Refining a minibinder against the ADP-ribosyltransferase ModB

On the NAD--protein ADP-ribosyltransferase ModB from Tequatrovirus, this binder covers a largely hydrophobic patch of helices, a neighbouring loop bearing aromatic side chains, and a strand-lined pocket rimmed with charges. The binder has 64 residues and lays three helices across this surface while its N-terminal tail reaches into the pocket.

Target sequence: MKLFIGSRQLNKIVKKHLTKSPYQLYRGISKSTKELIKDLQVGEVFSTNRVDSFTTSLHTACGFSYVEYFTEIIFRLKTDKAFNYSDHISDIILSSPNTEFKYTYEDTDGLDSERTDNLMMIVREQEWMIPIGKYRITSISKEKLHDSFGTFKVYDIEVVE

Starting binder: MEELTDEILEALSPLARKLAKAKSPEEVIALYRDFLRNLPQTPDIFVVARIALLMADEKKREMS

All structures and binding effects described here are computed rather than measured. Each variant is built on the best design so far, called the current lead. Mutated residues always belong to the binder, and the partners they touch belong to the target.

We begin with phenylalanine in place of Leu4 and arginine in place of Glu58. Leu4, in the tail, rests on the target's Val51 and Met129, while Glu58, in the third helix, touches Ile13, pairs with Lys16 and hydrogen-bonds to His17. The predicted verdict is a greatly impaired binder. The pose changes, and neither new residue holds a steady contact. Charge repulsion from Lys16 or an oversized ring in the tail could be responsible.

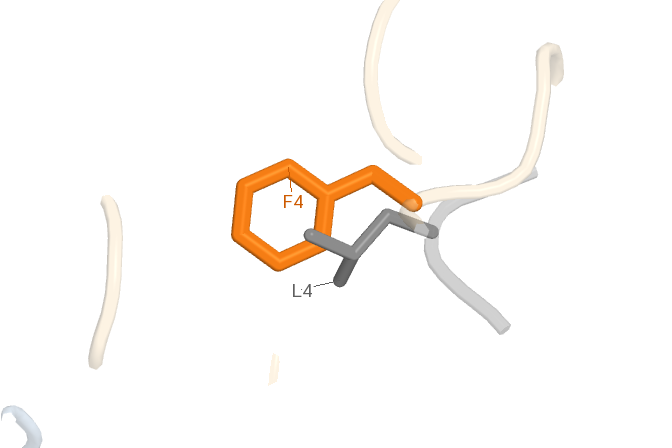
Phenylalanine in place of Leu4, with the old binder laid onto the new pose; old side chains are gray, new ones orange and target residues blue, though none is near enough to draw here. These views use one predicted model apiece and draw its polar contacts as dashes; a bond that most other predictions lack is treated as absent in the text.

The next variant has isoleucine in place of Glu2, aspartate in place of Phe46 and isoleucine in place of Ala49. Glu2 lies on the target's Phe64 near Glu68, Phe46 has no steady partner, and Ala49 grazes Tyr103. If tested, this variant should come out ahead, and it becomes the current lead. Ile2 packs against Phe64 and Glu68, the binder's Met1 gains contacts with Arg27 and Phe64, and the other new residues only brush Tyr103. Relief of repulsion between glutamates is a plausible cause, though no mutation is isolated.

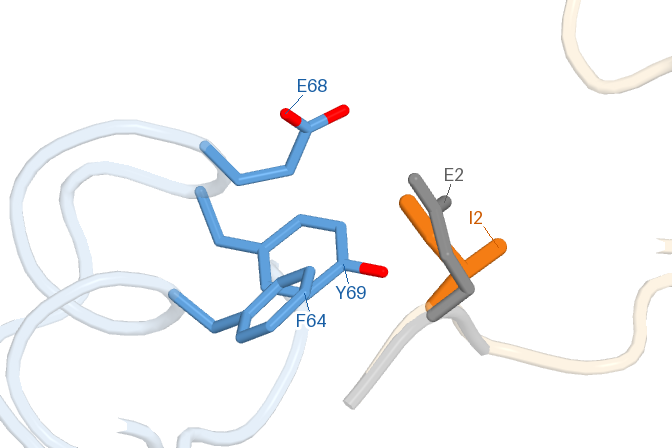
Isoleucine in place of Glu2, beside target Phe64, Glu68 and Tyr69.

Now consider proline in place of Ile2, isoleucine in place of Leu4 and phenylalanine in place of Tyr32. The tail residues cover the target's Phe64, Glu68, Val51 and Met129; Tyr32, in the second helix, touches Phe101 and hydrogen-bonds to the Lys102 backbone. Binding is predicted to be far looser than the current lead's. Pro2 loses Glu68, Ile4 trades Val51 for Leu10, and Phe32 loses the hydrogen bond. The binder's Met1 also shifts, suggesting that the reshaped tail fits poorly.

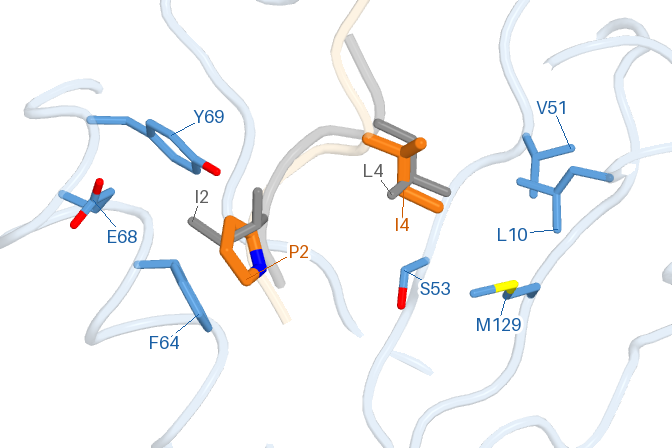
Isoleucine in place of Leu4 and proline in place of Ile2, with target Leu10, Val51, Phe64 and Met129.

Phenylalanine in place of Tyr32 returns, with lysine in place of Ile51. Tyr32 meets the target's Phe101 and Lys102, and Ile51 sits against Leu10. The computed verdict is a severely impaired binder. No reliable pose emerges, so contacts cannot explain it, but burying a charge against leucine would probably be costly.

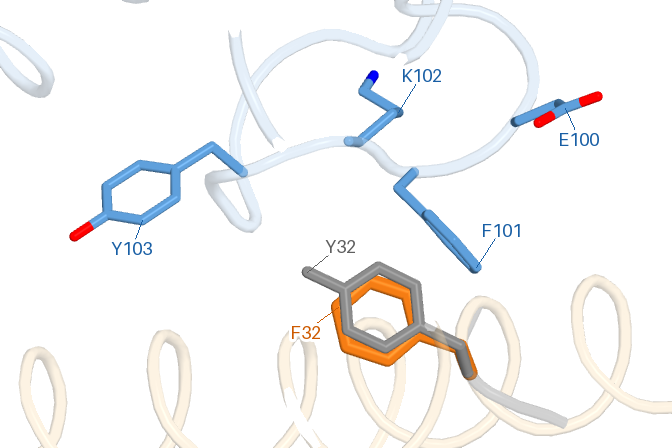
Phenylalanine in place of Tyr32, laid onto the earlier pose near target Phe101 and Lys102.

Take serine in place of Leu9 and tryptophan in place of Lys60. Leu9, in the first helix, touches the target's Ser7 and Leu10; Lys60 pairs with Glu100 and leans on Phe101. This variant is expected to finish about level with the current lead and is not kept. Ser9 touches Phe4 and Ser7, and Trp60 retains Phe101. Aromatic packing may offset the lost salt bridge.

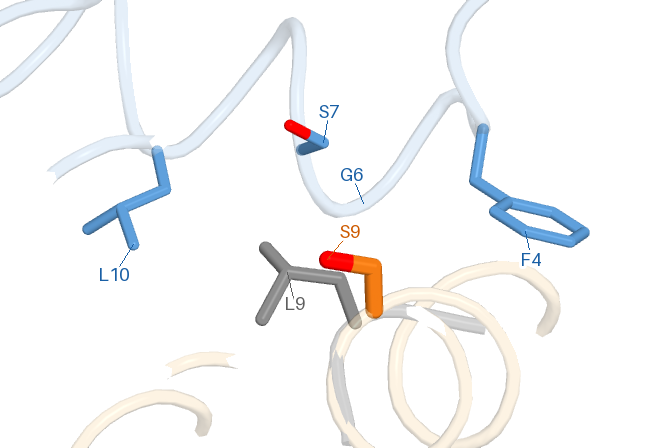
Serine in place of Leu9, with target Phe4, Ser7 and Leu10.

Another variant puts tyrosine in place of Ile2, lysine in place of Leu4 and glutamine in place of Glu62. Ile2 contacts the target's Phe64 and Glu68, Leu4 contacts Val51 and Met129, and Glu62 pairs with Lys16. Modelled binding is far looser, with no dependable pose to inspect. A charge at Leu4's hydrophobic site is one suspect.

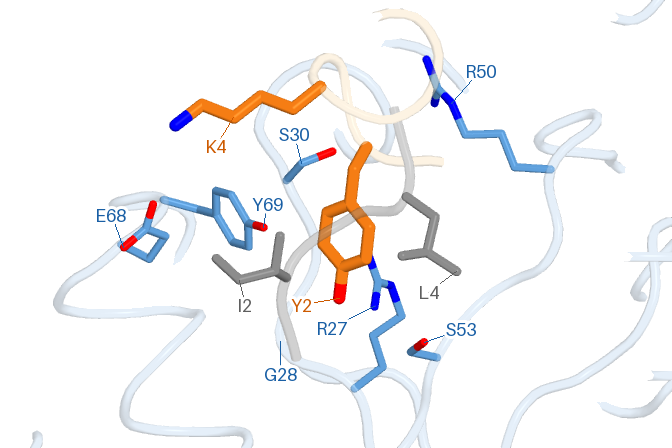
Tyrosine in place of Ile2 and lysine in place of Leu4, laid onto the earlier pose near target Arg27, Arg50 and Glu68.

Next come glutamate in place of Asp6 and methionine in place of Leu54. Asp6 touches the target's Phe4, and Leu54 nestles among Ile13, Phe83, Tyr85 and Ile89. The prediction is a greatly impaired binder. Glu6 keeps Phe4, Met54 exchanges Ile89 for His88 and Ile92, and the binder's Met1 loses part of its pocket. The site around position 54 may prefer leucine's compact shape.

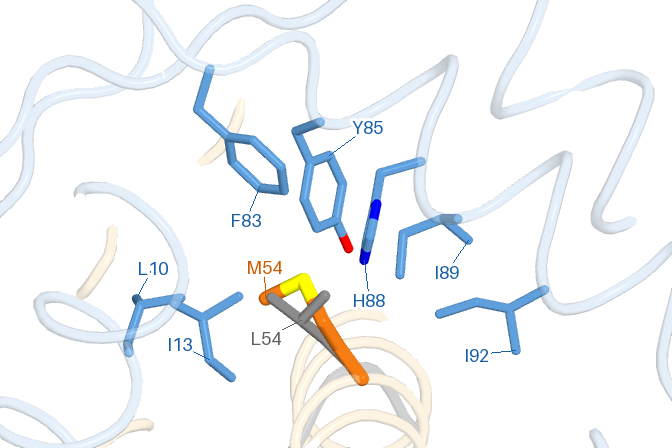
Methionine in place of Leu54, among target Ile13, Phe83, Tyr85, His88 and Ile92.

Consider leucine in place of Ile2 and tyrosine in place of Arg61. Ile2 lies against the target's Phe64 and Glu68, while Arg61 only skims His88. If tested, this variant should fall far behind the current lead. Its pose is too uncertain to reveal whether the altered branching or the new ring is responsible.

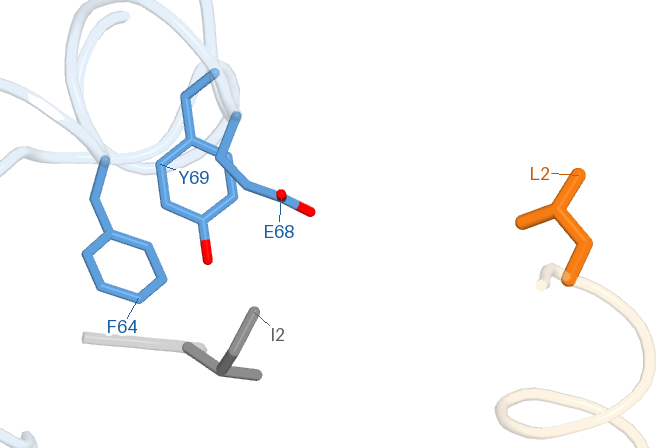
Leucine in place of Ile2, laid onto the earlier pose beside target Phe64, Glu68 and Tyr69.

The third helix now receives isoleucine in place of Asp57 and tyrosine in place of Glu58. Asp57 touches the target's Ile92 and Phe101, and Glu58 engages Ile13, Lys16 and His17. Binding is predicted to be looser. Ile57 keeps the same partners, while Tyr58 packs against Ile13 and His17 and hydrogen-bonds to His88. That may not repay the lost salt bridge to Lys16.

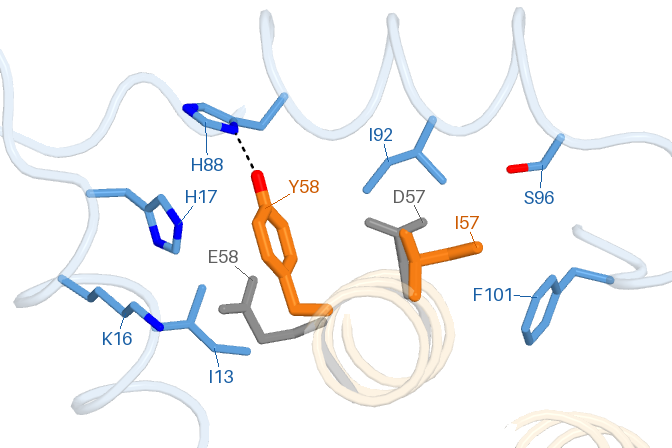
Tyrosine in place of Glu58 and isoleucine in place of Asp57, with target Lys16, His17, His88 and Ile92.

The following variant has isoleucine in place of Met1 and phenylalanine in place of Ile49. Met1 fills the target's pocket of Ser53, Phe54, Thr55, Phe64, Glu125 and Glu127, its backbone bonded to Arg27; Ile49 grazes Tyr103. The computed verdict is a much impaired binder. Ile1 loses Arg27, Phe54 and Phe64, and Phe49 finds no steady partner. A shorter, branched residue probably cannot match methionine's reach.

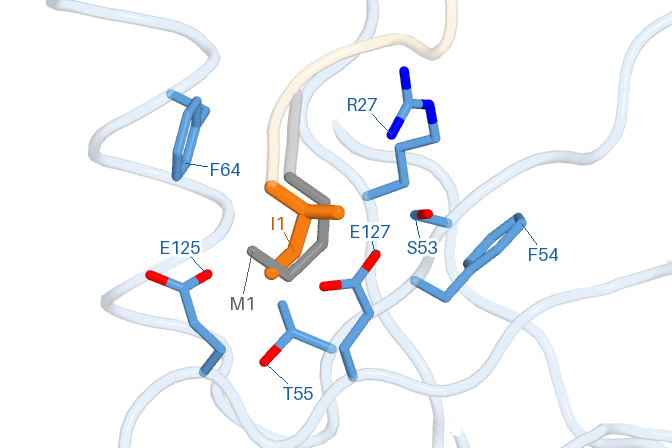
Isoleucine in place of Met1, with target Ser53, Phe54, Thr55 and Phe64.

Now try phenylalanine in place of Met1 and lysine in place of Glu3. Met1 occupies that same pocket, while Glu3 pairs with the target's Arg50 and hydrogen-bonds to Ser30 and Tyr69. This variant is expected to trail the current lead by a wide margin. Phe1 keeps only Thr55, Phe64 and Glu125, and Lys3 turns to Phe64 and Glu68, which the binder's Ile2 abandons. The rigid ring and reversed charge seem to pull the tail out of register.

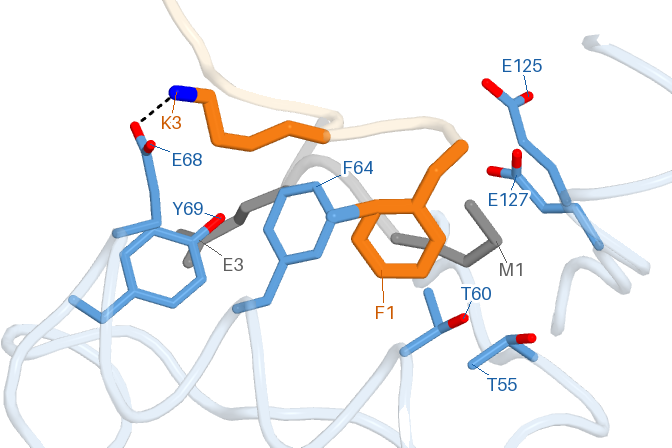
Phenylalanine in place of Met1 and lysine in place of Glu3, with the old binder laid onto the new pose near target Thr55, Phe64 and Glu68.

The first helix then takes methionine in place of Leu9 and glutamate in place of Ala20. Leu9 touches the target's Ser7 and Leu10, and Ala20 has no lasting contact. Predicted binding is tighter, making this the current lead. Met9 adds Gly6, and Glu20 reaches Ile5. The longer side chains may cover the target's N-terminal helix more fully.

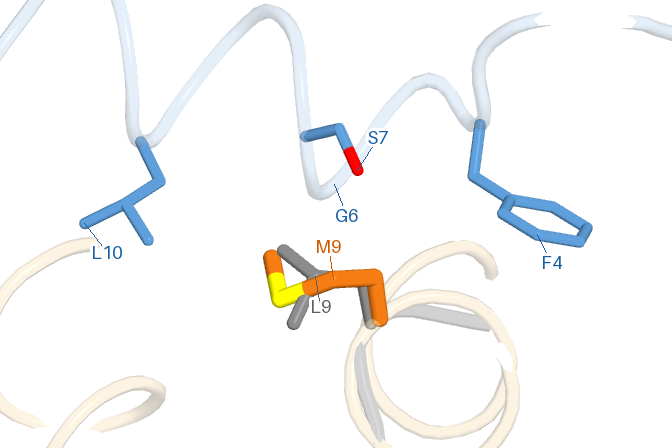
Methionine in place of Leu9, against target Gly6, Ser7 and Leu10.

Next are aspartate in place of Glu3 and valine in place of Glu10. Glu3 now bonds to the target's Ser30, Thr33, Arg50 and Tyr69, and Glu10 rests on Phe4. The predicted verdict is a roughly equivalent binder, so the current lead stays. Asp3 loses Thr33 but pairs with both Arg27 and Arg50, and Val10 keeps Phe4. Negative charge seems to matter more than length at position 3.

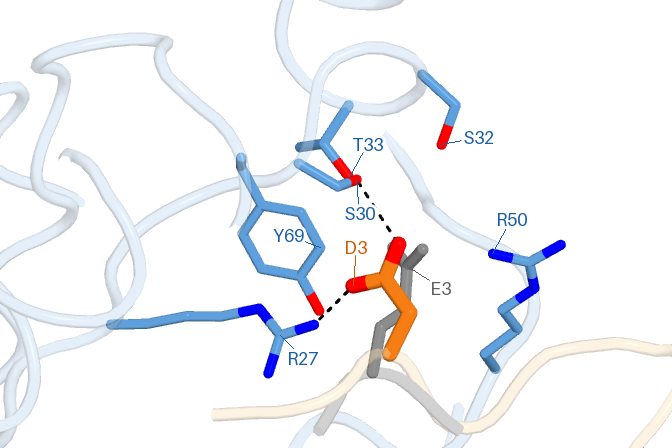
Aspartate in place of Glu3, with target Arg27, Ser30 and Arg50.

Consider lysine in place of Glu10 and asparagine in place of Arg33. Glu10 touches the target's Phe4; Arg33, in the second helix, contacts Tyr103 and the Thr99 backbone. If tested, this variant should come out ahead, and both mutations are carried forward. Lys10 keeps Phe4, Asn33 hydrogen-bonds to the Lys102 backbone, and the binder's Leu36 also meets Lys102. The shorter side chain may let the helix settle against the loop, though the charge reversal could contribute too.

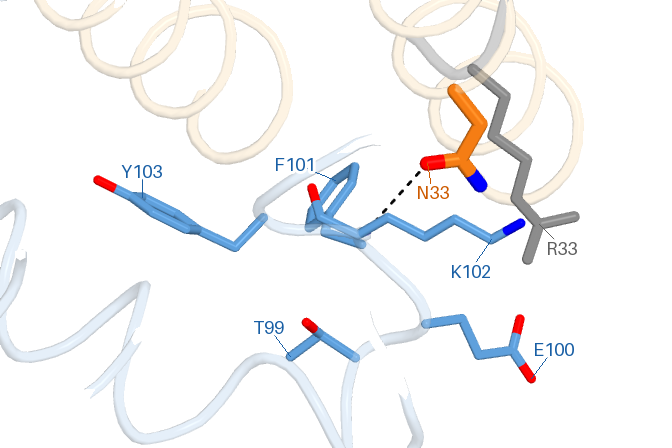
Asparagine in place of Arg33, along the target from Thr99 to Tyr103.

Another variant carries isoleucine in place of Glu20 and valine in place of Leu53. Glu20 touches the target's Ile5, and Leu53 spans Ile89, Ile92 and Phe101. Modelled binding is on par with the current lead, which is retained. Ile20 adds Gln9, while Val53 keeps only Ile89, so gain and loss may cancel.

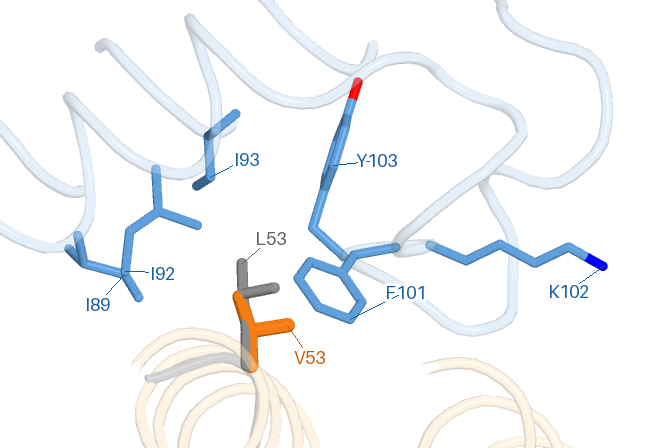
Valine in place of Leu53, near target Ile89, Ile92 and Phe101.

Take tyrosine in place of Ser13 and phenylalanine in place of Leu54. Ser13 hydrogen-bonds to the target's Gly6 backbone, and Leu54 now sits among Ile13, Phe83, Tyr85 and His88. The prediction is a severely impaired binder. Tyr13 swaps its hydrogen bond for contact with Ile5, Phe54 adds Leu10, and the binder's Ala16 and Arg17 lose packing. Extra bulk at either site may pry the helices away.

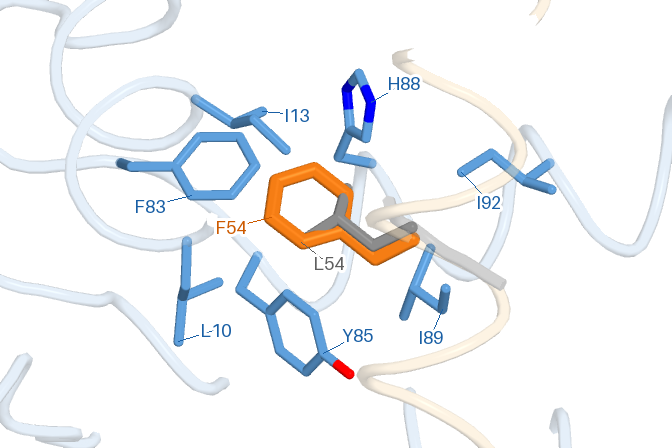
Phenylalanine in place of Leu54, among target Leu10, Ile13, Phe83 and Tyr85.

Now put leucine in place of Glu3 and phenylalanine in place of Leu53. Glu3's partners include the target's Arg27, Ser30, Thr33 and Arg50; Leu53 touches Ile89, Ile92 and Phe101. This variant is expected to finish behind the current lead. Leu3 merely rests on Ser30 and Tyr69, while Phe53 trades Ile89 for Ile93 and Ser96. Losing the acid's polar network is the likelier cause.

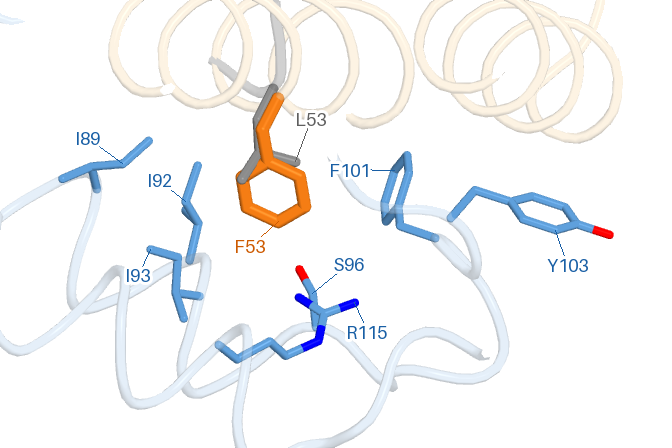
Phenylalanine in place of Leu53, with target Ile92, Ile93, Ser96 and Phe101.

Then come glutamine in place of Arg17 and tryptophan in place of Arg50. These binder arginines touch the target's Ile5 and Ile122, respectively. Predicted binding is about unchanged, and neither mutation is kept. Gln17 retains Ile5, and Trp50 adds Ile93, Tyr103 and Asn118. Contacts lost by the binder's Met1 and Leu53 may offset that broader footprint.

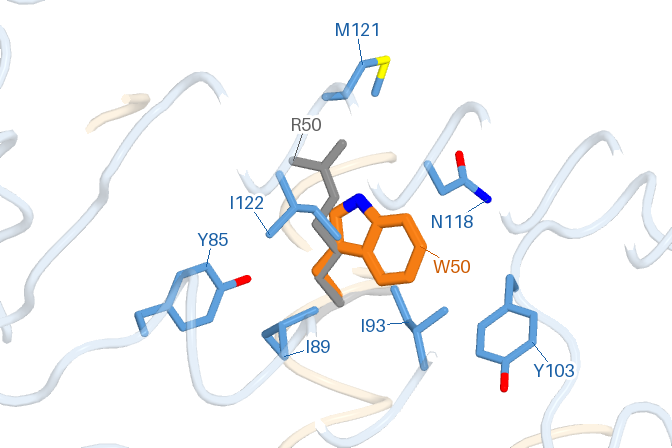
Tryptophan in place of Arg50, with target Ile93, Tyr103, Asn118 and Ile122.

The best design carries the new residues Ile2, Met9, Lys10, Glu20, Asn33, Asp46 and Ile49. It is predicted to bind far better than the starting binder, through a confidently modelled interface.

Final binder: MIELTDEIMKALSPLARKLEKAKSPEEVIALYNDFLRNLPQTPDIDVVIRIALLMADEKKREMS

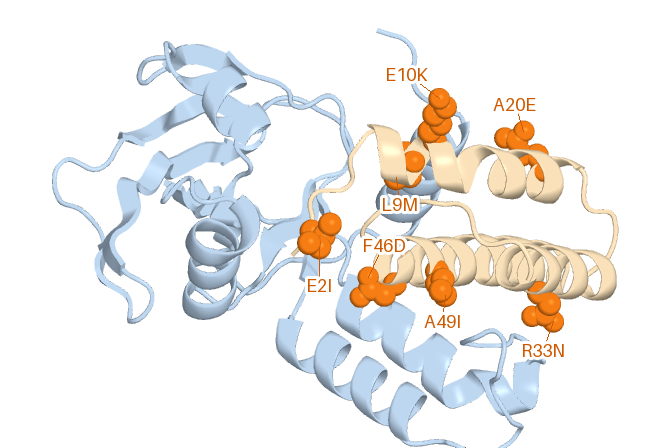
The final complex, with the target pale blue, the binder pale orange and side chains that differ from the start as orange spheres.

Against this target, the predictions favor a closely fitted binder tail: flexible Met1 in the pocket, isoleucine at position 2, an acid at position 3 facing the target's arginines, and Leu4 on Val51 and Met129. In the binder's third helix, they favor hydrophobic Ile51, leucine at position 54, and Glu58 opposite the target's Lys16 and His17. The other helices do best with small Ser13, longer Met9 and Glu20, and Tyr32 and Asn33 bonded to the target's loop backbone, accompanied by Lys10. Binder positions 17, 50 and 60 appear more tolerant.

Because mutations always come in groups, these preferences remain inferences. The predictions argue against reshaping this tail, removing the acids at positions 3 and 58, placing charges on hydrophobic sites, or crowding positions 13 and 54 with aromatic rings.